The target is a PepSY domain-containing protein from Burkholderiaceae.

Target sequence: MKTMNVRLAAAVALIALPFAAHATGSCTTEPKTKWMQDKEVSSQLEKQGYQVKRVKTEGSCYEVYALDKKGNHHEMVVNPVDGKPVSEEVNE

Starting antibody Fv, with VH and VL each numbered sequentially: VH: EVQLVQSGAEVKKPGSSVKVSCKASGGILSGYIISWVRQAPGQGLEWMGGIIPVFDMINYAQKFQGRVTITADESTSTAYMELSSLRSEDTAVYYCARQALFKSKTGDSWGQGTLVTVSS VL: NFMLTQPHSVSESPGKTVTISCTRSSGSIRDKNLYWYQQRPGSAPTTVIYRGSNRPSGVPDRFSGSIDSSSNSASLTISGLKTEDEADYYCQSVEIRKLYLVFGGGTKLTVL

Folding the sequences together gives this model.
């Protein structure tokens, strides 16, 4: 019984870690095999007039740093499945 | 809370260079301004230069142009400042500071400081 | 380029209120670009106000920041002064597009 309590607590923690990692996604629940590549996201945004500086993974989102044509700094949260911004902040 | 941990104190001879490191322990550099600020004994805070790593953006105060080099390594969350051609008036405490560029980022902080003493 | 001017020193009694000014020499002062730091002797600076009027976690609400566009200045106000507030205080502005930072000369606060 003592070892079962310790093993049960460890098993619950291990199960919770995978579920918590899956649940921390703020953009998608799709597996990474369905995500656009960084290069594809960059190309899509560059066609819209951005100069993409970085694409970083943050949970189930891409965090994209880009300049607009006026030189303003953009931070975008992008859904990696379709490359569309879900939120954006501009620092002029 | 993110801690900026700087490399240890240094004693340097005139004409040499010093390179100070600043690691954002438990944090990141993406979306932040990283500045280097020095304070000579009994003096105020003096901005030397800064970097916004995620935008590949670097600038230096005119006073230090040509003698200071600021770099960052995002993979290790570490910024560096190298000051060359040291003279006695470069004796100071050198700080790194991190400021959020965007409202989505938090955790503005200062490093503990690095004393650089330049003497013969 | 521009300068930020602060009084060299200010003093006030415990329990009272003090205001430290920070005047910008050219170009408009803006809250989004303005910061206040506290530095106790022998210690690194700490942020007490960011982006004009915001307090970091752990900074008491007796610290407040404001902007006055007509005088092109910022103010740090500390109410209910405590002896632990005795420190040097710096304002700082950032020009983000250029990546250029300016510090004020600093103000020594004495709590008598």
């Amino acid at each position: 019984m003592k070892t079962m309590n310790v093993r049960l607590a460890a098993a619950v923690a291990l199960i919770a870690l995978p579920f918590a990692a899956h649940a921390t996604g703020s953009c998608t629940t799709e597996p990474k095999t369905k995500w656009m590549q960084d290069k594809e996201v960059s190309s899509q945004l560059e066609k819209q007039g951005y100069q993409v500086k970085r694409v970083k993974t943050e949970g189930s989102c891409y965090e994209v740093y880009a300049l607009d044509k006026k030189g303003n700094h953009h931070e975008m949260v992008v859904n990696p499945v379709d490359g569309k911004p879900v939120s954006e902040e501009v620092n002029e | 809370e993110v801690q900026l941990v700087q490399s240890g104190a240094e004693v340097k001879k005139p004409g040499s260079s010093v390179k100070v490191s600043c690691k954002a322990s438990g944090g990141i550099l993406s979306g932040y301004i990283i500045s280097w600020v020095r304070q000579a004994p009994g003096q105020g805070l003096e901005w030397m230069g800064g970097i916004i790593p995620v935008f590949d953006m670097i600038n230096y105060a005119q006073k230090f142009q040509g003698r200071v080099t600021i770099t960052a390594d995002e993979s290790t969350s570490t910024a560096y400042m190298e000051l060359s051609s040291l003279r006695s008036e470069d004796t100071a405490v050198y700080y790194c500071a991190r400021q959020a560029l965007f409202k989505s980022k938090t955790g503005d902080s200062w490093g503990q400081g690095t004393l650089v003493t330049v003497s013969s | 380029n521009f300068m930020l001017t602060q009084p060299h020193s200010v003093s006030e009694s415990p329990g009272k209120t003090v205001t430290i000014s920070c005047t910008r020499s050219s170009g408009s002062i803006r809250d989004k670009n303005l910061y206040w730091y506290q530095q106790r002797p022998g210690s690194a600076p700490t942020t007490v106000i960011y982006r004009g009027s915001n307090r970091p976690s752990g900074v008491p609400d007796r610290f407040s920041g404001s902007i006055d566009s007509s005088s092109n200045s910022a103010s740090l106000t500390i109410s209910g002064l405590k002896t632990e507030d005795e420190a040097d205080y710096y304002c700082q502005s950032v020009e983000i597009r250029k990546l250029y930072l300016v510090f004020g000369g600093g103000t020594k606060l004495t709590v008598l």

None of these antibodies has been made or assayed; all structures and binding effects are predictions.

## Candidate 1: VH 102

With VH F102->N, computed binding goes down. In the parent, this CDR-H3 phenylalanine lies against target strand residues Y65, H73, H74, E75, E89 and N91. A small, polar asparagine probably cannot cover that surface, although the variant cannot be placed reliably enough to see its contacts.

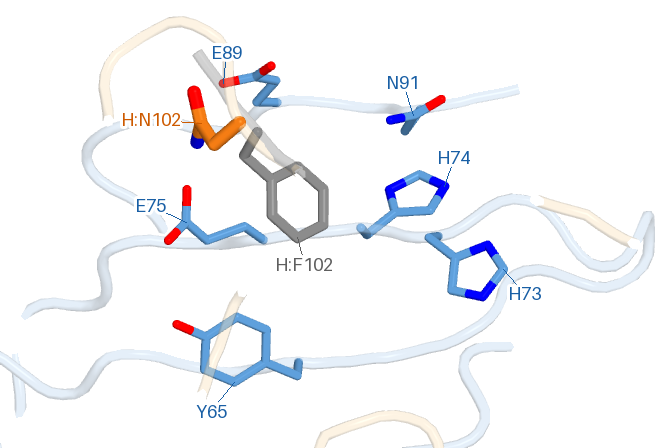
VH F102->N overlaid on the parent's pose, with the old side chain gray, the new one orange, and target residues including Y65, H73 and N91 blue. The close-ups each come from a single predicted structure, whose polar contacts are dashed; the text follows the consensus of the predictions, so the two can differ.

## Candidate 2: VH 56 and 102

VH D56->A/F102->Q gives a large predicted loss. Alanine removes the carboxylate that pairs CDR-H2 with target R54, and glutamine replaces the CDR-H3 ring with a flexible amide. Either could hurt, but the pose is uncertain and their shares cannot be separated.

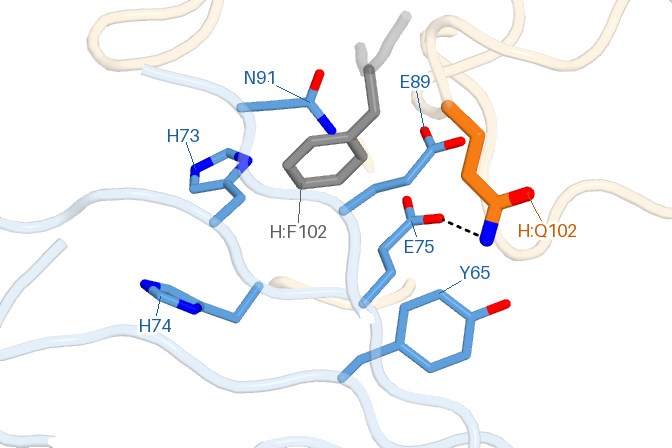
VH F102->Q beside target Y65, H73, H74, E75, E89 and N91.

## Candidate 3: VH 102

VH F102->W lowers computed binding. Tryptophan keeps an aromatic ring for the surface around target Y65 and H74, yet no dependable pose emerges. Aromatic character alone seems insufficient, and the site may suit the size and shape of phenylalanine in particular.

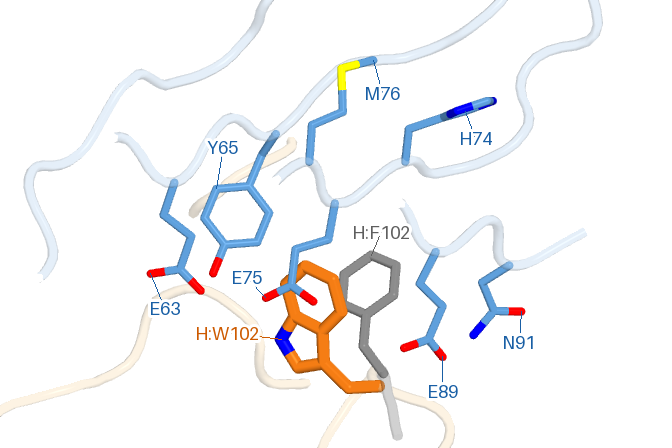
VH F102->W overlaid on the parent's pose, near target Y65, H74, E75, M76 and E89.

## Candidate 4: VH 102 and 104

Computed binding goes down sharply with VH F102->L/S104->G. Leucine is hydrophobic but lacks the flat face of phenylalanine. Glycine gives up the serine's hydrogen bond to target E75 and may loosen CDR-H3. Without a trustworthy pose, these remain inferences from the parent.

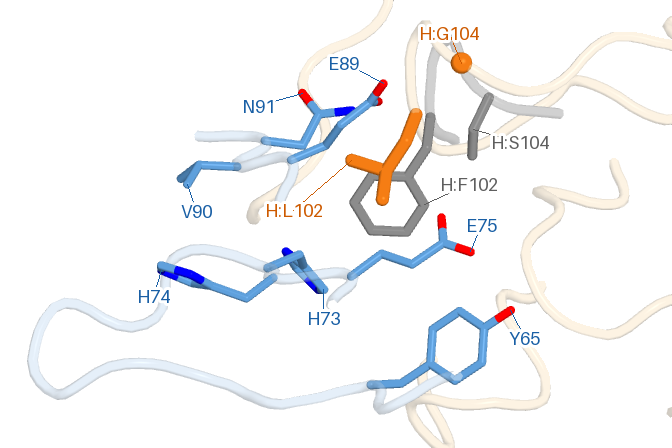
VH F102->L/S104->G with target residues including Y65, H73, E75 and E89.

## Candidate 5: VH 103 and 105

VH K103->E/K105->M brings a large predicted loss. In the parent, VH K103 rests against target E89 and makes a backbone hydrogen bond to it, while VH K105 forms salt bridges with target E63 and E75 and hydrogen-bonds to target Y65. The variant's placement is unresolved, but removing two positive charges and adding a negative one is a plausible mismatch for this acidic patch.

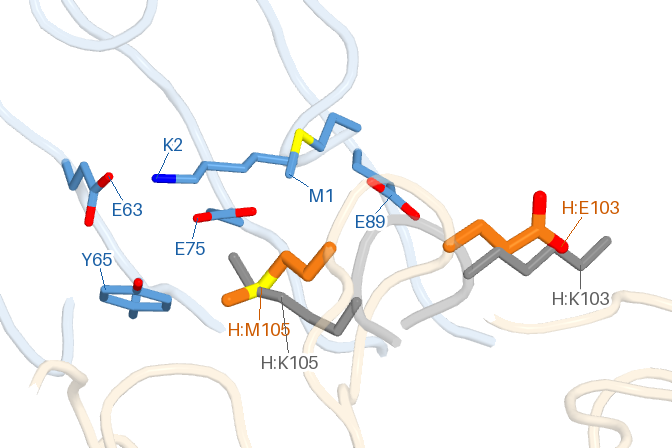
VH K103->E/K105->M with target residues including E63, Y65, E75 and E89.

## Candidate 6: VH 31 and 54

For VH G31->T/V54->T, computed binding goes down. VH G31 in CDR-H1 only grazes target Y65, whereas VH V54 in CDR-H2 sits against both target R54 and Y65. Threonine adds a branched side chain at the first position and trades a methyl for a hydroxyl at the second. The model settles on no clear pose, leaving the cause open.

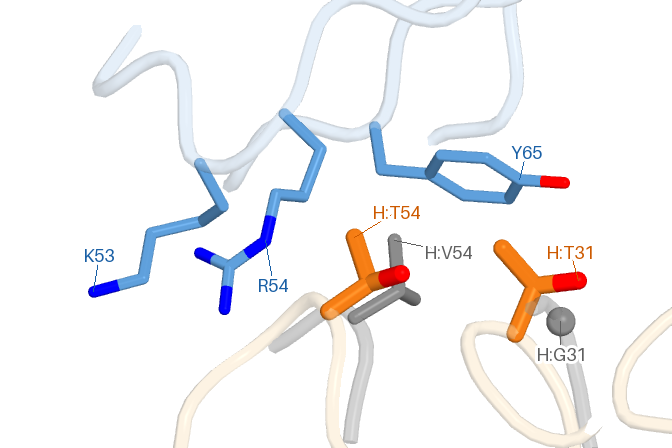
VH G31->T/V54->T overlaid on the parent's pose, beside target K53, R54 and Y65.

## Candidate 7: VH 31

VH G31->I leaves computed binding about unchanged. Isoleucine makes fuller contact with target Y65 than glycine does, but two hydrogen bonds disappear: VH S30 to target K56, and VH K105 to target Y65. The added packing and lost bonds may roughly cancel. The starting design remains the parent.

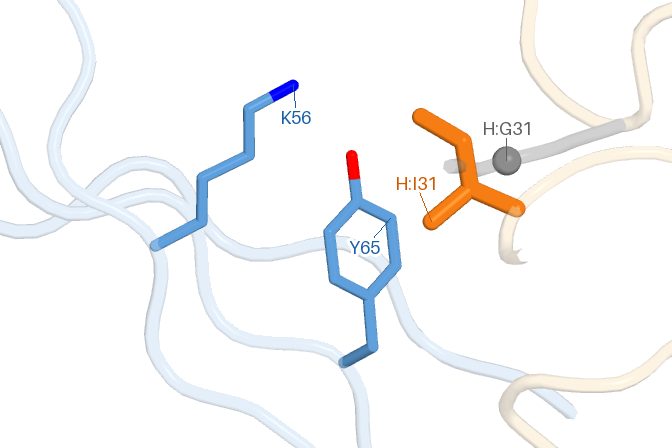
VH G31->I beside target K56 and Y65.

## Candidate 8: VH 30 and VL 97

VH S30->M/VL R97->K gives a large predicted gain. Methionine exchanges the serine's hydrogen bond to target K56 for broader packing across target R54, K56 and Y65. In CDR-L3, lysine keeps the arginine's hydrogen bond to target N72, lies against that residue, and adds a hydrogen bond to the backbone of target K70. This comparison alone cannot divide the credit. Both changes pass into the new parent.

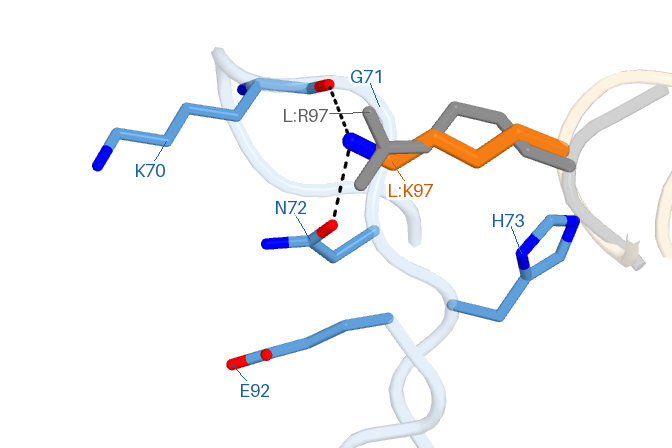
VL R97->K with target K70, G71, N72, H73 and E92.

## Candidate 9: VH 54 and 103

With VH V54->W/K103->A, computed binding goes down steeply. Tryptophan reaches target K56 as well as R54 and Y65, while VH M30 loses contact with target K56 and Y65, which suggests crowding. Alanine keeps the backbone hydrogen bond to target E89 but loses the lysine's packing and charge. Either change could be responsible.

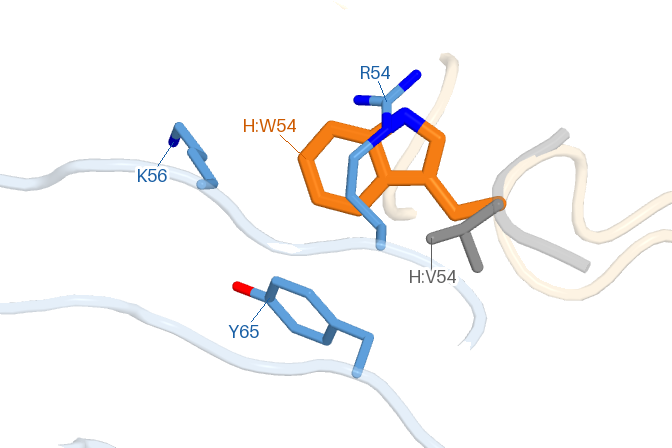
VH V54->W beside target R54, K56 and Y65.

## Candidate 10: VH 30

VH M30->S restores the starting residue, and computed binding goes up. The methionine's packing gives way to a hydrogen bond with target K56. Nearby, target R54 gains a hydrogen bond with the VH P53 backbone and a salt bridge with VH D56, and target K56 pairs with framework residue VH E74. These polar contacts apparently outweigh several losses, including VH V54 packing against target R54.

This becomes the parent. It differs from the start only by VL R97->K, so that change accounts for the net predicted gain so far.

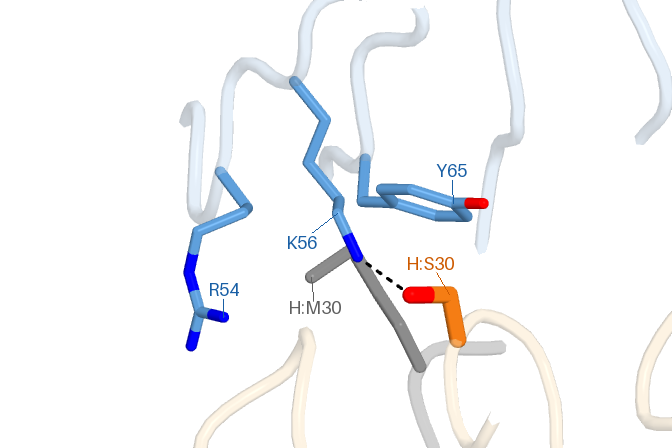
VH M30->S beside target R54, K56 and Y65.

## Candidate 11: VH 101

VH L101->N produces a large predicted loss. The parent's leucine nestles against target H73 and N91, and its backbone hydrogen-bonds to the latter. Asparagine is similar in size and could in principle keep that bond, so the missing nonpolar surface is the likely problem. The variant's pose is too uncertain to confirm this.

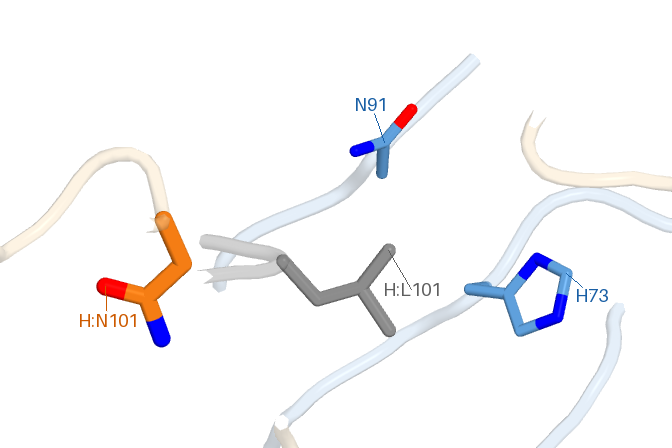
VH L101->N overlaid on the parent's pose, beside target H73 and N91.

## Candidate 12: VH 30 and 101

VH S30->I/L101->N sends computed binding far down. Isoleucine leans on target R54 instead of hydrogen-bonding to target K56, and the asparagine merely brushes target E75. The pose shifts, and the polar contacts of VH P53 and D56 with target R54, and of VH E74 with target K56, are lost. New contacts, including a salt bridge from VH K103 to target E63, evidently do not compensate. Since VH L101->N is costly alone, the isoleucine's own effect is unclear.

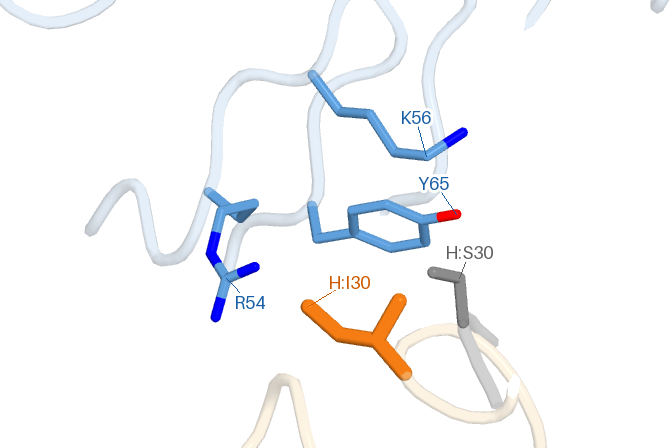
VH S30->I beside target R54, K56 and Y65.

## Candidate 13: VL 32

The change VL K32->T causes a large predicted loss. This CDR-L1 lysine hydrogen-bonds to the backbone of target E92, whereas the shorter threonine finds no lasting contact. VH L101 and VL I96 also lose their packing against target N91, so the lysine may help hold this end of the target against the antibody.

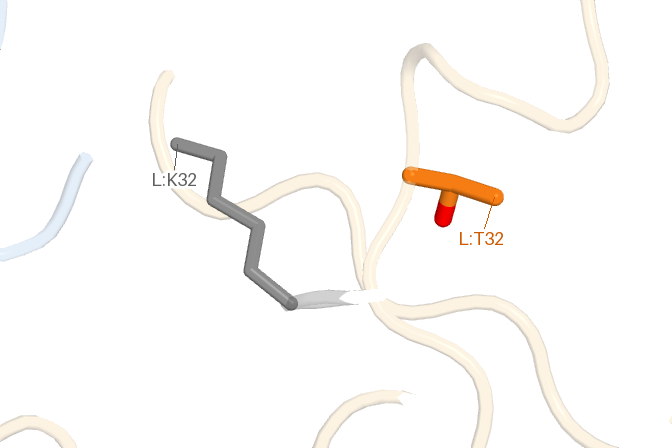
VL K32->T, with the parent overlaid on the new pose and no target residue near enough to draw.

## Candidate 14: VH 31 and VL 34

With VH G31->K/VL L34->M, computed binding goes up. Where glycine hardly reaches target Y65, lysine lies along it and forms a salt bridge with target E75. Neither residue at VL 34 makes a persistent target contact. Elsewhere, VH V54 regains target R54 and VL K97 meets target G71, while VH F102 loses target V90 and N91, and VH E74 loses target K56.

Isoleucine at VH 31 gives packing without a predicted gain in an earlier parent, which makes the salt bridge an attractive explanation. An indirect contribution from VL M34 cannot be excluded, however. Both changes are carried forward.

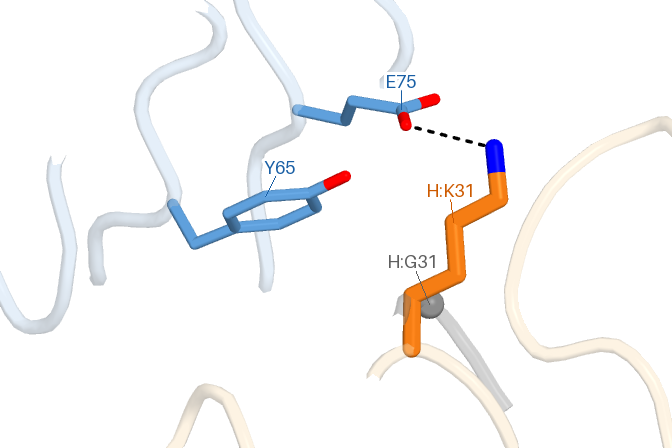
VH G31->K beside target Y65 and E75.

## Candidate 15: VH 55

VH F55->L results in a large predicted loss. The CDR-H2 phenylalanine spans target K53, Y65, A66, L67 and H73. Leucine still touches target K53, Y65 and H73 but no longer reaches A66 or L67. This strand surface appears to need the full breadth of the ring.

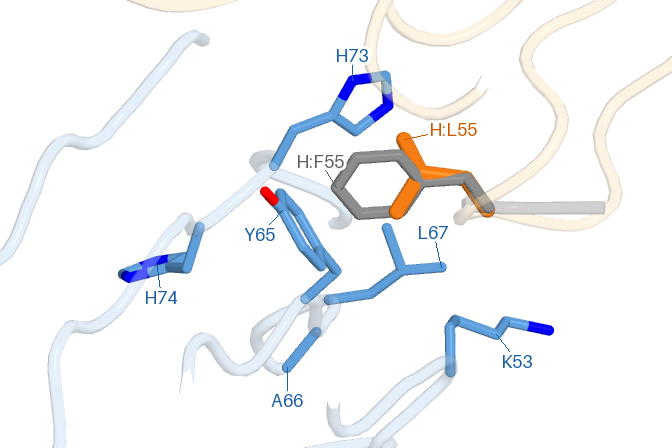
VH F55->L with target K53, Y65, A66, L67, H73 and H74.

## Candidate 16: VH 54 and 103

After VH V54->Q/K103->R, computed binding goes down sharply. Glutamine stays against target Y65 and replaces the valine's packing on target R54 with a hydrogen bond. Arginine preserves the charge but only skims target E89, losing the backbone hydrogen bond. VH S30 also loses its bond to target K56, and VH F102 comes off target Y65. The disturbance reaches beyond the two changes, and neither can be singled out. The parent stands.

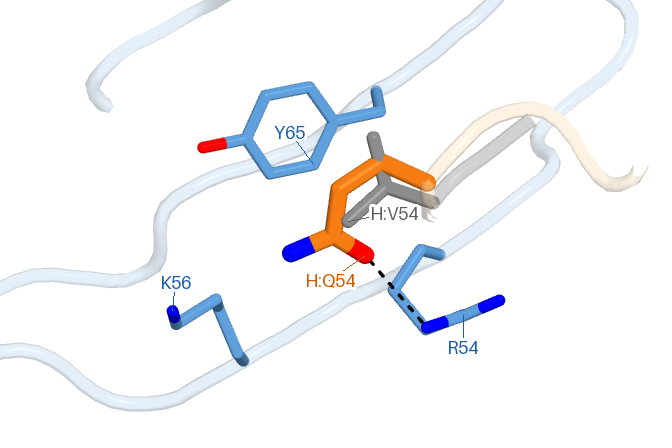
VH V54->Q beside target R54, K56 and Y65.

## The resulting design

Candidate 14 is the best overall. It carries VH G31->K/VL L34->M/VL R97->K, with a large predicted gain over the start and a confidently modelled interface.

Final sequences: VH: EVQLVQSGAEVKKPGSSVKVSCKASGGILSKYIISWVRQAPGQGLEWMGGIIPVFDMINYAQKFQGRVTITADESTSTAYMELSSLRSEDTAVYYCARQALFKSKTGDSWGQGTLVTVSS VL: NFMLTQPHSVSESPGKTVTISCTRSSGSIRDKNMYWYQQRPGSAPTTVIYRGSNRPSGVPDRFSGSIDSSSNSASLTISGLKTEDEADYYCQSVEIKKLYLVFGGGTKLTVL

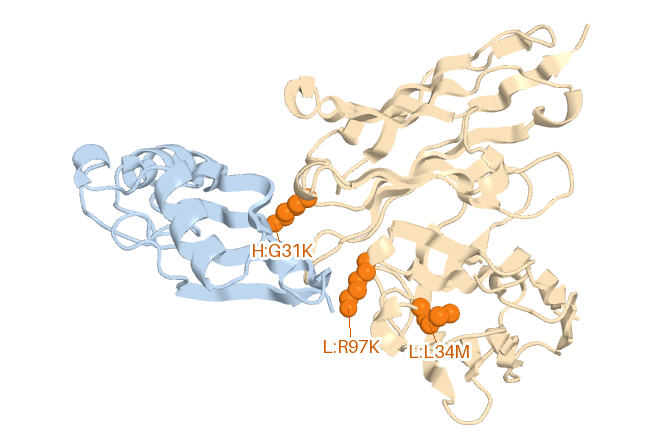
The final complex, with the target pale blue, the antibody pale orange and the side chains that differ from the start as orange spheres.

## What this target wants

The predictions favor a closely fitted hydrophobic center over the target strands bearing Y65, H73 and N91. That means phenylalanine at VH 55 and VH 102 and leucine at VH 101, each supported by a single-change comparison. Valine at VH 54 and lysine at VH 103 also look worth keeping, although that evidence comes only from paired changes.

Around this center, they favor polar side chains of suitable reach. Serine at VH 30 bonds to target K56, and acidic residues at VH 56 and VH 74 pair with target R54. Lysine at VL 97 suits the target's K70 to N72 segment better than arginine does, and lysine at VH 31 probably helps by engaging target Y65 and E75 together. Lysine is also preferred to threonine at VL 32, although in the final model it is VL R30 that bonds to the backbone of target E92.

The predictions argue against shrinking either phenylalanine, enlarging VH 102 to tryptophan, or putting polar amides at VH 101 or VH 102. They also disfavor stripping positive charge from CDR-H3 where it faces the target's glutamates. Extra packing is no guarantee of a predicted gain: methionine at VH 30 touches more of the target than serine, yet serine gives the better computed binding.